User: The target is flagellar protein FlbD from Micrococcales: MIVVTRLNDRQFAINPDLIERIHVNPDTTLVMVDGAKYIVTESMTEVIDRIAYYRARVIALAHSGAAVDSGPQLGIVSDLDDSADRAEQAVPLRPRKI

The starting antibody Fv, numbered sequentially along each chain: VH: EVQLVESGGGLIQPGGSLRLSCAASGLSFSSYSSSWVRQAPGKGLEWVSVISYRGDTEYADSVKGRFTISRDNSKNTLYLQMNSLRAEDTAVYYCARDSLDDISWGQGTLVTVSS VL: DIQMTQSPSSLSASVGDRVTITCQASQDIDDFLNWYQQKPGKAPKLLIYDATKLQTGVPSRFSGSGSGTDFTFTISSLQPEDIATYYCQQWYTSPMTFGQGTRLEIK

The two are predicted to dock like this:
Amino acid sequence: MIVVTRLNDRQFAINPDLIERIHVNPDTTLVMVDGAKYIVTESMTEVIDRIAYYRARVIALAHSGAAVDSGPQLGIVSDLDDSADRAEQAVPLRPRKI
Amino acid sequence: EVQLVESGGGLIQPGGSLRLSCAASGLSFSSYSSSWVRQAPGKGLEWVSVISYRGDTEYADSVKGRFTISRDNSKNTLYLQMNSLRAEDTAVYYCARDSLDDISWGQGTLVTVSS
Amino acid sequence: DIQMTQSPSSLSASVGDRVTITCQASQDIDDFLNWYQQKPGKAPKLLIYDATKLQTGVPSRFSGSGSGTDFTFTISSLQPEDIATYYCQQWYTSPMTFGQGTRLEIK
Repeated sequence: MIVVTRLNDRQFAINPDLIERIHVNPDTTLVMVDGAKYIVTESMTEVIDRIAYYRARVIALAHSGAAVDSGPQLGIVSDLDDSADRAEQAVPLRPRKI
Repeated sequence: EVQLVESGGGLIQPGGSLRLSCAASGLSFSSYSSSWVRQAPGKGLEWVSVISYRGDTEYADSVKGRFTISRDNSKNTLYLQMNSLRAEDTAVYYCARDSLDDISWGQGTLVTVSS
Repeated sequence: DIQMTQSPSSLSASVGDRVTITCQASQDIDDFLNWYQQKPGKAPKLLIYDATKLQTGVPSRFSGSGSGTDFTFTISSLQPEDIATYYCQQWYTSPMTFGQGTRLEIK
């Protein structure tokens, strides 16, 4: 789920898997797979970035569960990488690029 | 409950300038995209300009470079600055607030461009 | 620009008649189409949005249909207060464009 804001400033959560396309004219319109439309205050780029962040977070959570048994205190390792990079954590699946 | 009131229309000579205002009550321009639409006497509706929620502006080719849309959110007012006016700009000018299923229109202000 | 072609340009009908107005887009606009009513000396009023959806407070005798390029607006039983000019308008892409209008009169 991602949070977006309608033109009347009402926020709502939307399932990004149900967005068929994003249409700009000149405000951003989300066209759903069932044909419903939502005009939102966010730019197309902002919506795409929120979808990417959501999916990256889901993958990171799933990987952290798996990684607890097989992996790391993620920081794996490097001596040049000072304490700032160690890493732990956690963390990343790398964000996908657009 | 929602009211949009245009003002600033009148008679002007070709080459002159006018600024139209649209004052809103019962709504906030900062929450919506907003447009100017004009109607020449006895003619159909013609879109003139839009300012998006995010502040991006677009203009009809017939007015590009001569007209400027703006808004002042602290005054809840939409503006249209019209420069280098021509006879073909003679029309009633409406402001409109736009969302998918909630479009509000003002009553219009007449601009007449004539020698 | 997307050209909107509206038919007929004027129409006379009797109270109680079924009235049909058509609108054709120069390219596919999905269902990004609105219908407006404008009475003499008044601002336009939204009747139908997304080609088929009735605006709140609009009588159920008004309806819209179509998608893509061909759209229809219908008044199922014409009333005296329906004297107006009717416009279709696309919002698929900028610039928004309107049909030429259909002037409706009562015989």

Model: All structures and binding outcomes here are computed predictions, not measurements.

User: The first step is heavy S52H/L100Y with light W91T. What happens?

Model: Heavy S52 rests against target P26 and heavy L100 against target K37 and I39. Light W91 covers target T29, K37 and I39, its backbone hydrogen-bonding to target N25. The variant is far inferior by the score and has no reliable pose. Losing the tryptophan or crowding the interface could be responsible.

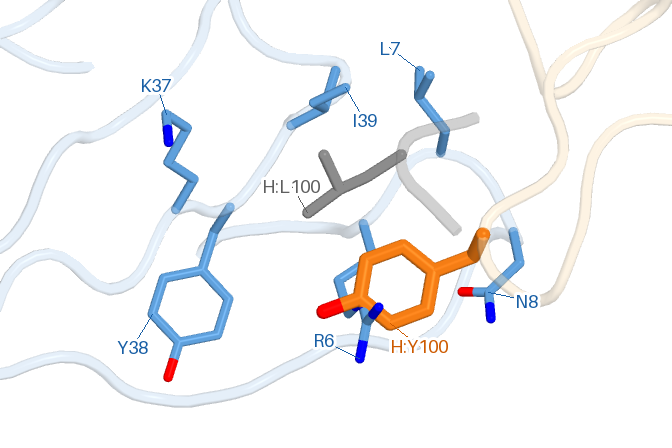
Heavy L100Y is overlaid on the earlier pose near target K37 and I39, with the old side chain gray, the new orange and target residues blue. Throughout, dashed lines are the polar contacts of just the one model drawn; a bond that most other predictions lack is treated as absent in the text.

User: What about heavy Y53V?

Model: The tyrosine contacts target L7 and T41, with a backbone hydrogen bond to target D27. Predicted binding is essentially unchanged, so the starting design remains the incumbent. Valine keeps these contacts, suggesting the ring is dispensable.

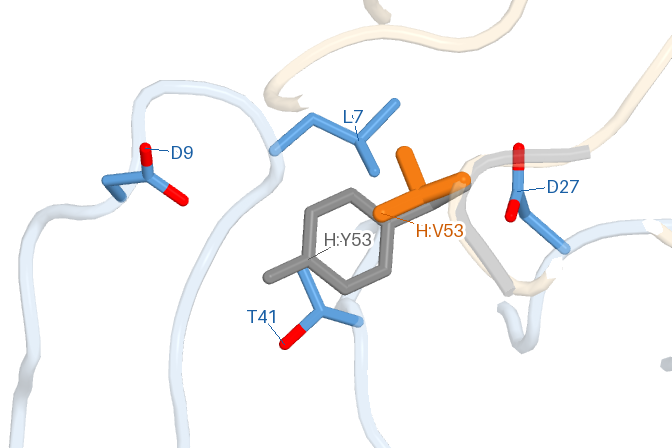
Heavy Y53V is shown with target L7, D27 and T41.

User: And light M96H?

Model: The methionine has no stable target contact. This replacement is predicted to improve binding and joins the incumbent. Histidine hydrogen-bonds to the backbone of target N25, which probably outweighs light W91 losing contact with target T29.

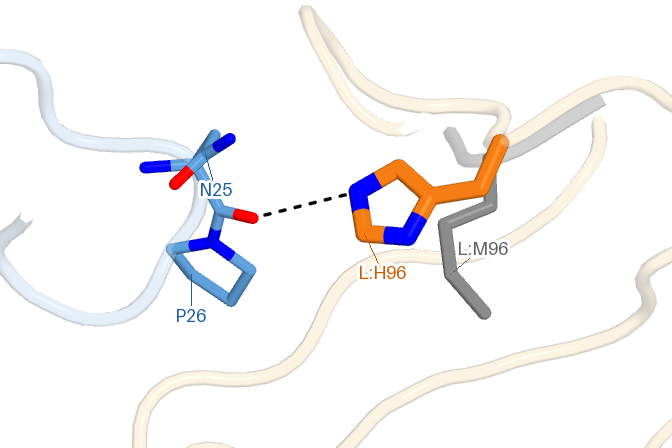
Light M96H appears beside target N25 and P26.

User: Next is heavy S52E/S99Y with light D50N.

Model: Heavy S52 lies against target P26 and D27, heavy S99 grazes target L7 and I39, and light D50 forms a salt bridge with target K37. The calculation disfavors the step. Tyrosine packs against target L7 and I39, but glutamate brings negative charge near target D27, and asparagine gives up the salt bridge. Poorer electrostatics may explain the result.

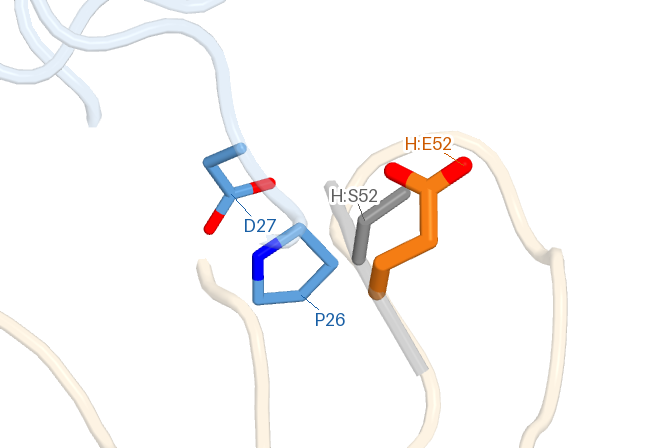
Heavy S52E is drawn with target P26 and D27.

User: How does heavy S31A/S99L with light F32R fare?

Model: Heavy S31 hydrogen-bonds to target D9, heavy S99 skims target L7 and I39, and light F32 lies across target H23, T29, V31 and K37. The step is predicted to impair binding severely, leaving no dependable pose. Arginine near target K37 may be repelled, though its effect is not isolated.

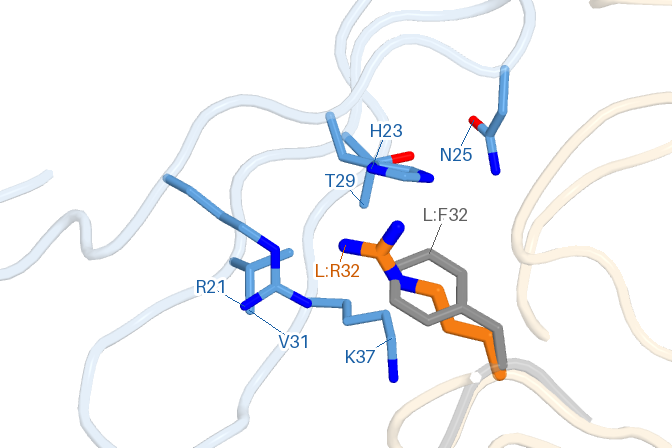
Light F32R is overlaid on the earlier pose near target H23, V31 and K37.

User: And heavy Y53G/R54Y with light S94D?

Model: Heavy Y53 meets target L7, D27 and T41, heavy R54 touches target S43 and pairs with target E46, and light S94 brushes target P26. The calculation strongly disfavors this variant and cannot place it confidently. Glycine may sacrifice packing and loosen the loop, while tyrosine cannot supply the salt bridge.

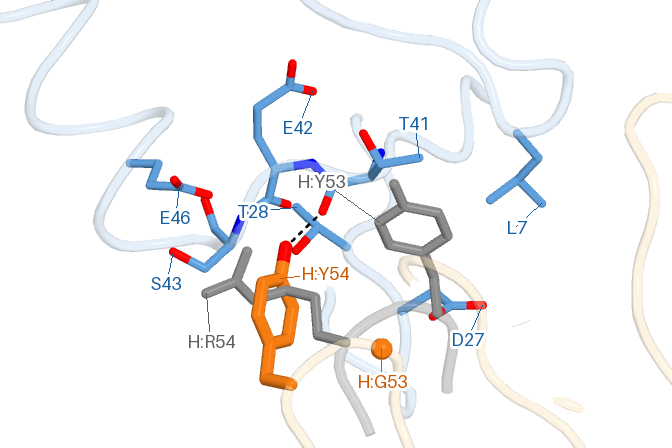
Heavy Y53G/R54Y is shown with target L7, T41, S43 and E46.

User: What does heavy Y53V do now that light H96 is present?

Model: The tyrosine still contacts target L7, D27 and T41. The variant is level by the score and is not adopted. Valine preserves those contacts, and heavy R54 gains hydrogen bonds to the backbone of target T41 and E42, without evident benefit.

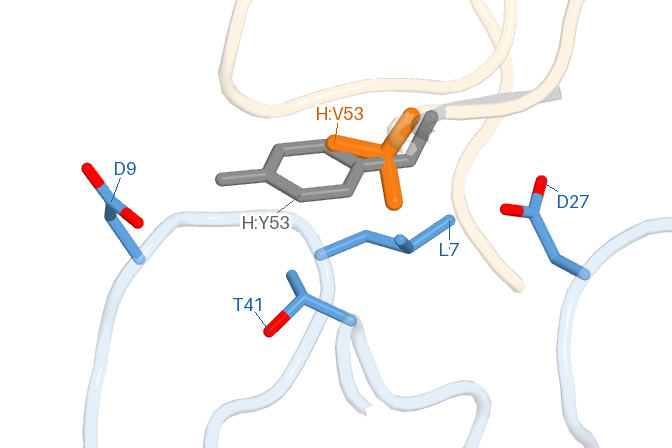
Heavy Y53V appears among target L7, D27 and T41.

User: Consider heavy S52K with light Y92S/S94T.

Model: Heavy S52 sits against target P26 and D27, light Y92 meets target H23 through packing and a backbone hydrogen bond, and light S94 grazes target P26. The result is far inferior by the score, with no trustworthy pose. Lysine may be too long despite its complementary charge, or the lost aromatic packing may matter.

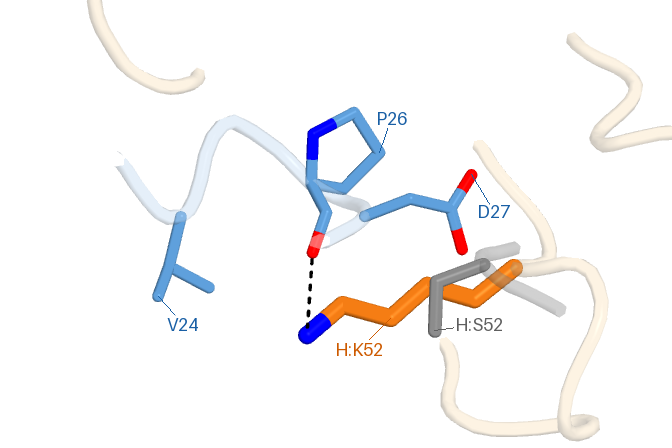
Heavy S52K is drawn near target V24, P26 and D27.

User: What about heavy Y53V/S99D with light T93S?

Model: Heavy Y53 contacts target L7, D27 and T41, heavy S99 only skims target L7 and I39, and light T93 brushes target N25. The calculation favors this step, and all three replacements enter the incumbent. Aspartate forms a salt bridge with target R6 and packs against target L7. That is the likeliest reason, since the other replacements leave contacts unchanged, but it is not tested alone.

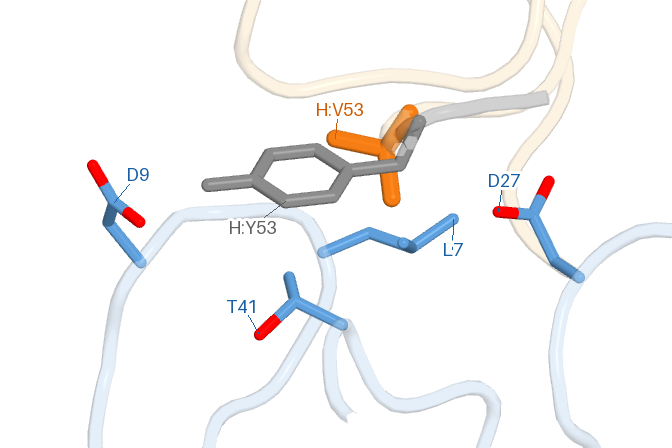
Heavy Y53V is pictured with target L7, D27 and T41.

User: And light F32P alone?

Model: The phenylalanine in CDR-L1 spans target H23, T29, V31 and K37. Proline is predicted to impair binding greatly, and no reliable pose emerges. It probably cannot cover that patch and may also distort the loop.

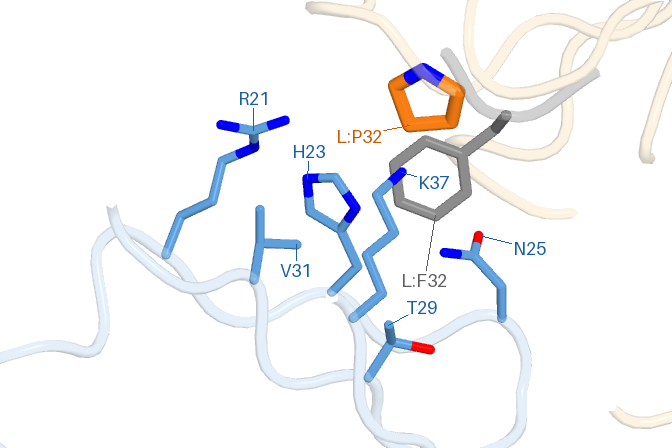
Light F32P is shown with target H23, T29, V31 and K37.

User: Next is heavy S31L/D99S with light Y92R.

Model: Heavy S31 lightly touches target L7, N8 and D9, heavy D99 pairs with target R6, and light Y92 makes backbone hydrogen bonds to target H23 and N25. The variant is inferior by the score. Leucine packs against target D9, but the salt bridge and the hydrogen bond to target H23 disappear, and either loss could be costly.

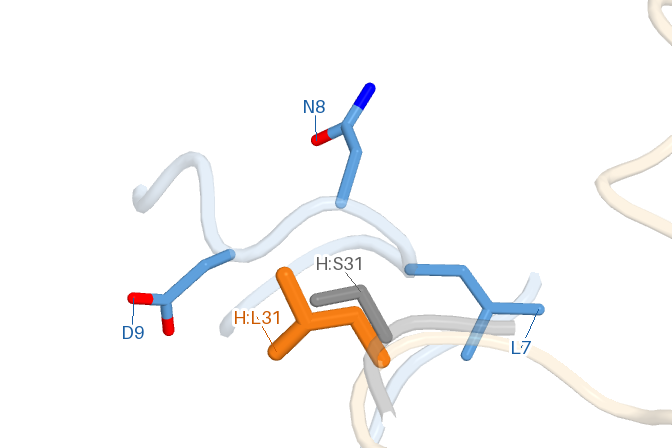
Heavy S31L appears beside target L7, N8 and D9.

User: How about heavy S31K?

Model: The serine has only glancing contact with target L7, N8 and D9. The calculation is indifferent, and the incumbent stays. Lysine rests against target D9 without a salt bridge, perhaps explaining why its charge adds nothing.

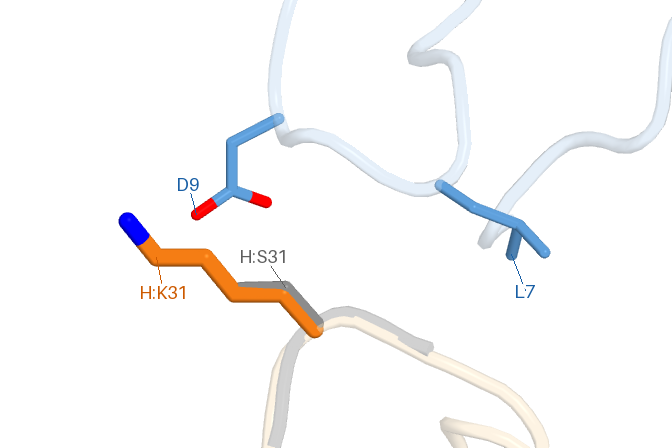
Heavy K31, from replacement S31K, is drawn with target L7 and D9.

User: And heavy D98T?

Model: This CDR-H3 aspartate scarcely reaches target L7. Predicted binding is about the same, so the replacement is not kept. Threonine is equally peripheral, and heavy E58 loses contact with target P26 at no apparent cost.

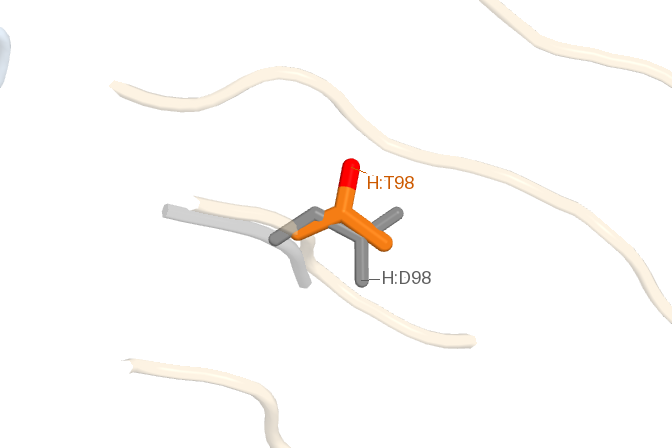
Heavy D98T is shown with no target residue close enough to draw.

User: What happens with heavy V53N and light D30E/D31Q?

Model: Heavy V53 meets target L7, D27 and T41, while light D30 and D31 form salt bridges with target R21 and K37, respectively. The calculation disfavors the step. Asparagine adds a hydrogen bond to the backbone of target T41 and glutamate keeps its bridge, but glutamine makes only a backbone hydrogen bond to target K37. The pose shifts, and heavy D99 loses target R6 and L7. The broken charge pairs probably outweigh the new bond.

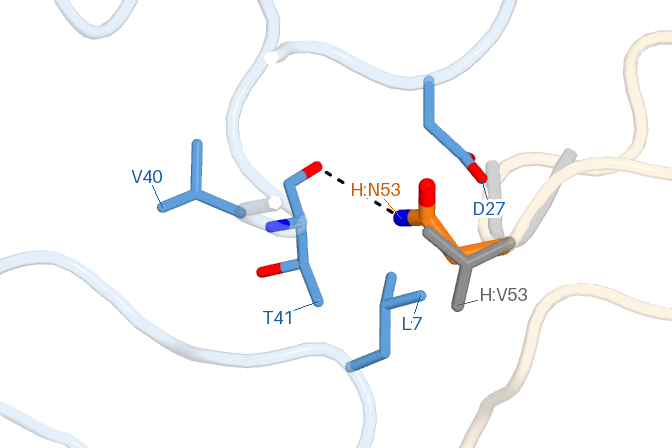
Heavy V53N is pictured with target L7, D27 and T41.

User: And heavy Y32N/S52G/D98F?

Model: Heavy Y32 leans on target N8, heavy S52 on target P26 and D27, and heavy D98 grazes target L7. The step is predicted to improve binding and becomes the incumbent. Asparagine hydrogen-bonds to target N8, while glycine and phenylalanine make little contact. Heavy S31 gains packing with target N8 and heavy V53 with target D27, though heavy E58 loses target P26. The new bond and a closer fit may help, but no single replacement can be credited.

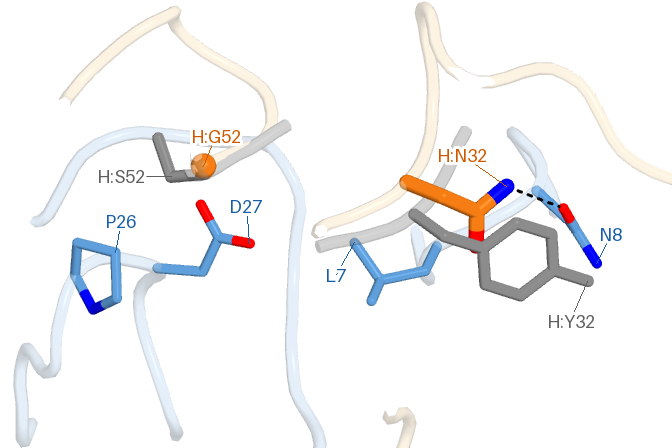
Heavy Y32N/S52G is shown with target N8, P26 and D27.

User: Which design is best overall?

Model: The one carrying heavy Y32N/S52G/Y53V/D98F/S99D and light T93S/M96H is far superior to the start by the score, with moderate confidence in its predicted interface.

Its sequence: VH: EVQLVESGGGLIQPGGSLRLSCAASGLSFSSNSSSWVRQAPGKGLEWVSVIGVRGDTEYADSVKGRFTISRDNSKNTLYLQMNSLRAEDTAVYYCARFDLDDISWGQGTLVTVSS VL: DIQMTQSPSSLSASVGDRVTITCQASQDIDDFLNWYQQKPGKAPKLLIYDATKLQTGVPSRFSGSGSGTDFTFTISSLQPEDIATYYCQQWYSSPHTFGQGTRLEIK

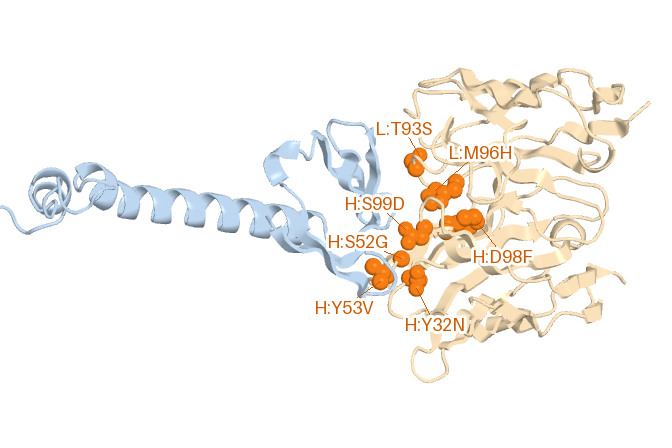
The whole final complex shows the target pale blue, the binder pale orange and side chains that differ from the start as orange spheres.

User: What does this target want from a binder?

Model: The predictions favor a hydrophobic core of light F32, light W91 and heavy L100 over target T29, V31, K37 and I39, with light Y92 against target H23. Around it they favor acidic side chains: heavy D99 for target R6, light D30 for target R21, and light D31 and D50 for target K37. Hydrogen bonds complete the modelled interface, from light H96 to the backbone of target N25, heavy N32 to target N8, heavy S33 to target D27, and heavy R54 to the backbone of target T41 and E42.

Heavy position 53 accepts valine or tyrosine, and heavy positions 31 and 98 appear tolerant. The predictions argue against proline at light position 32 and, on the evidence of combined replacements only, against bulky or charged residues at heavy position 52, stripping the light-chain aromatics, or neutralizing the salt-bridging aspartates.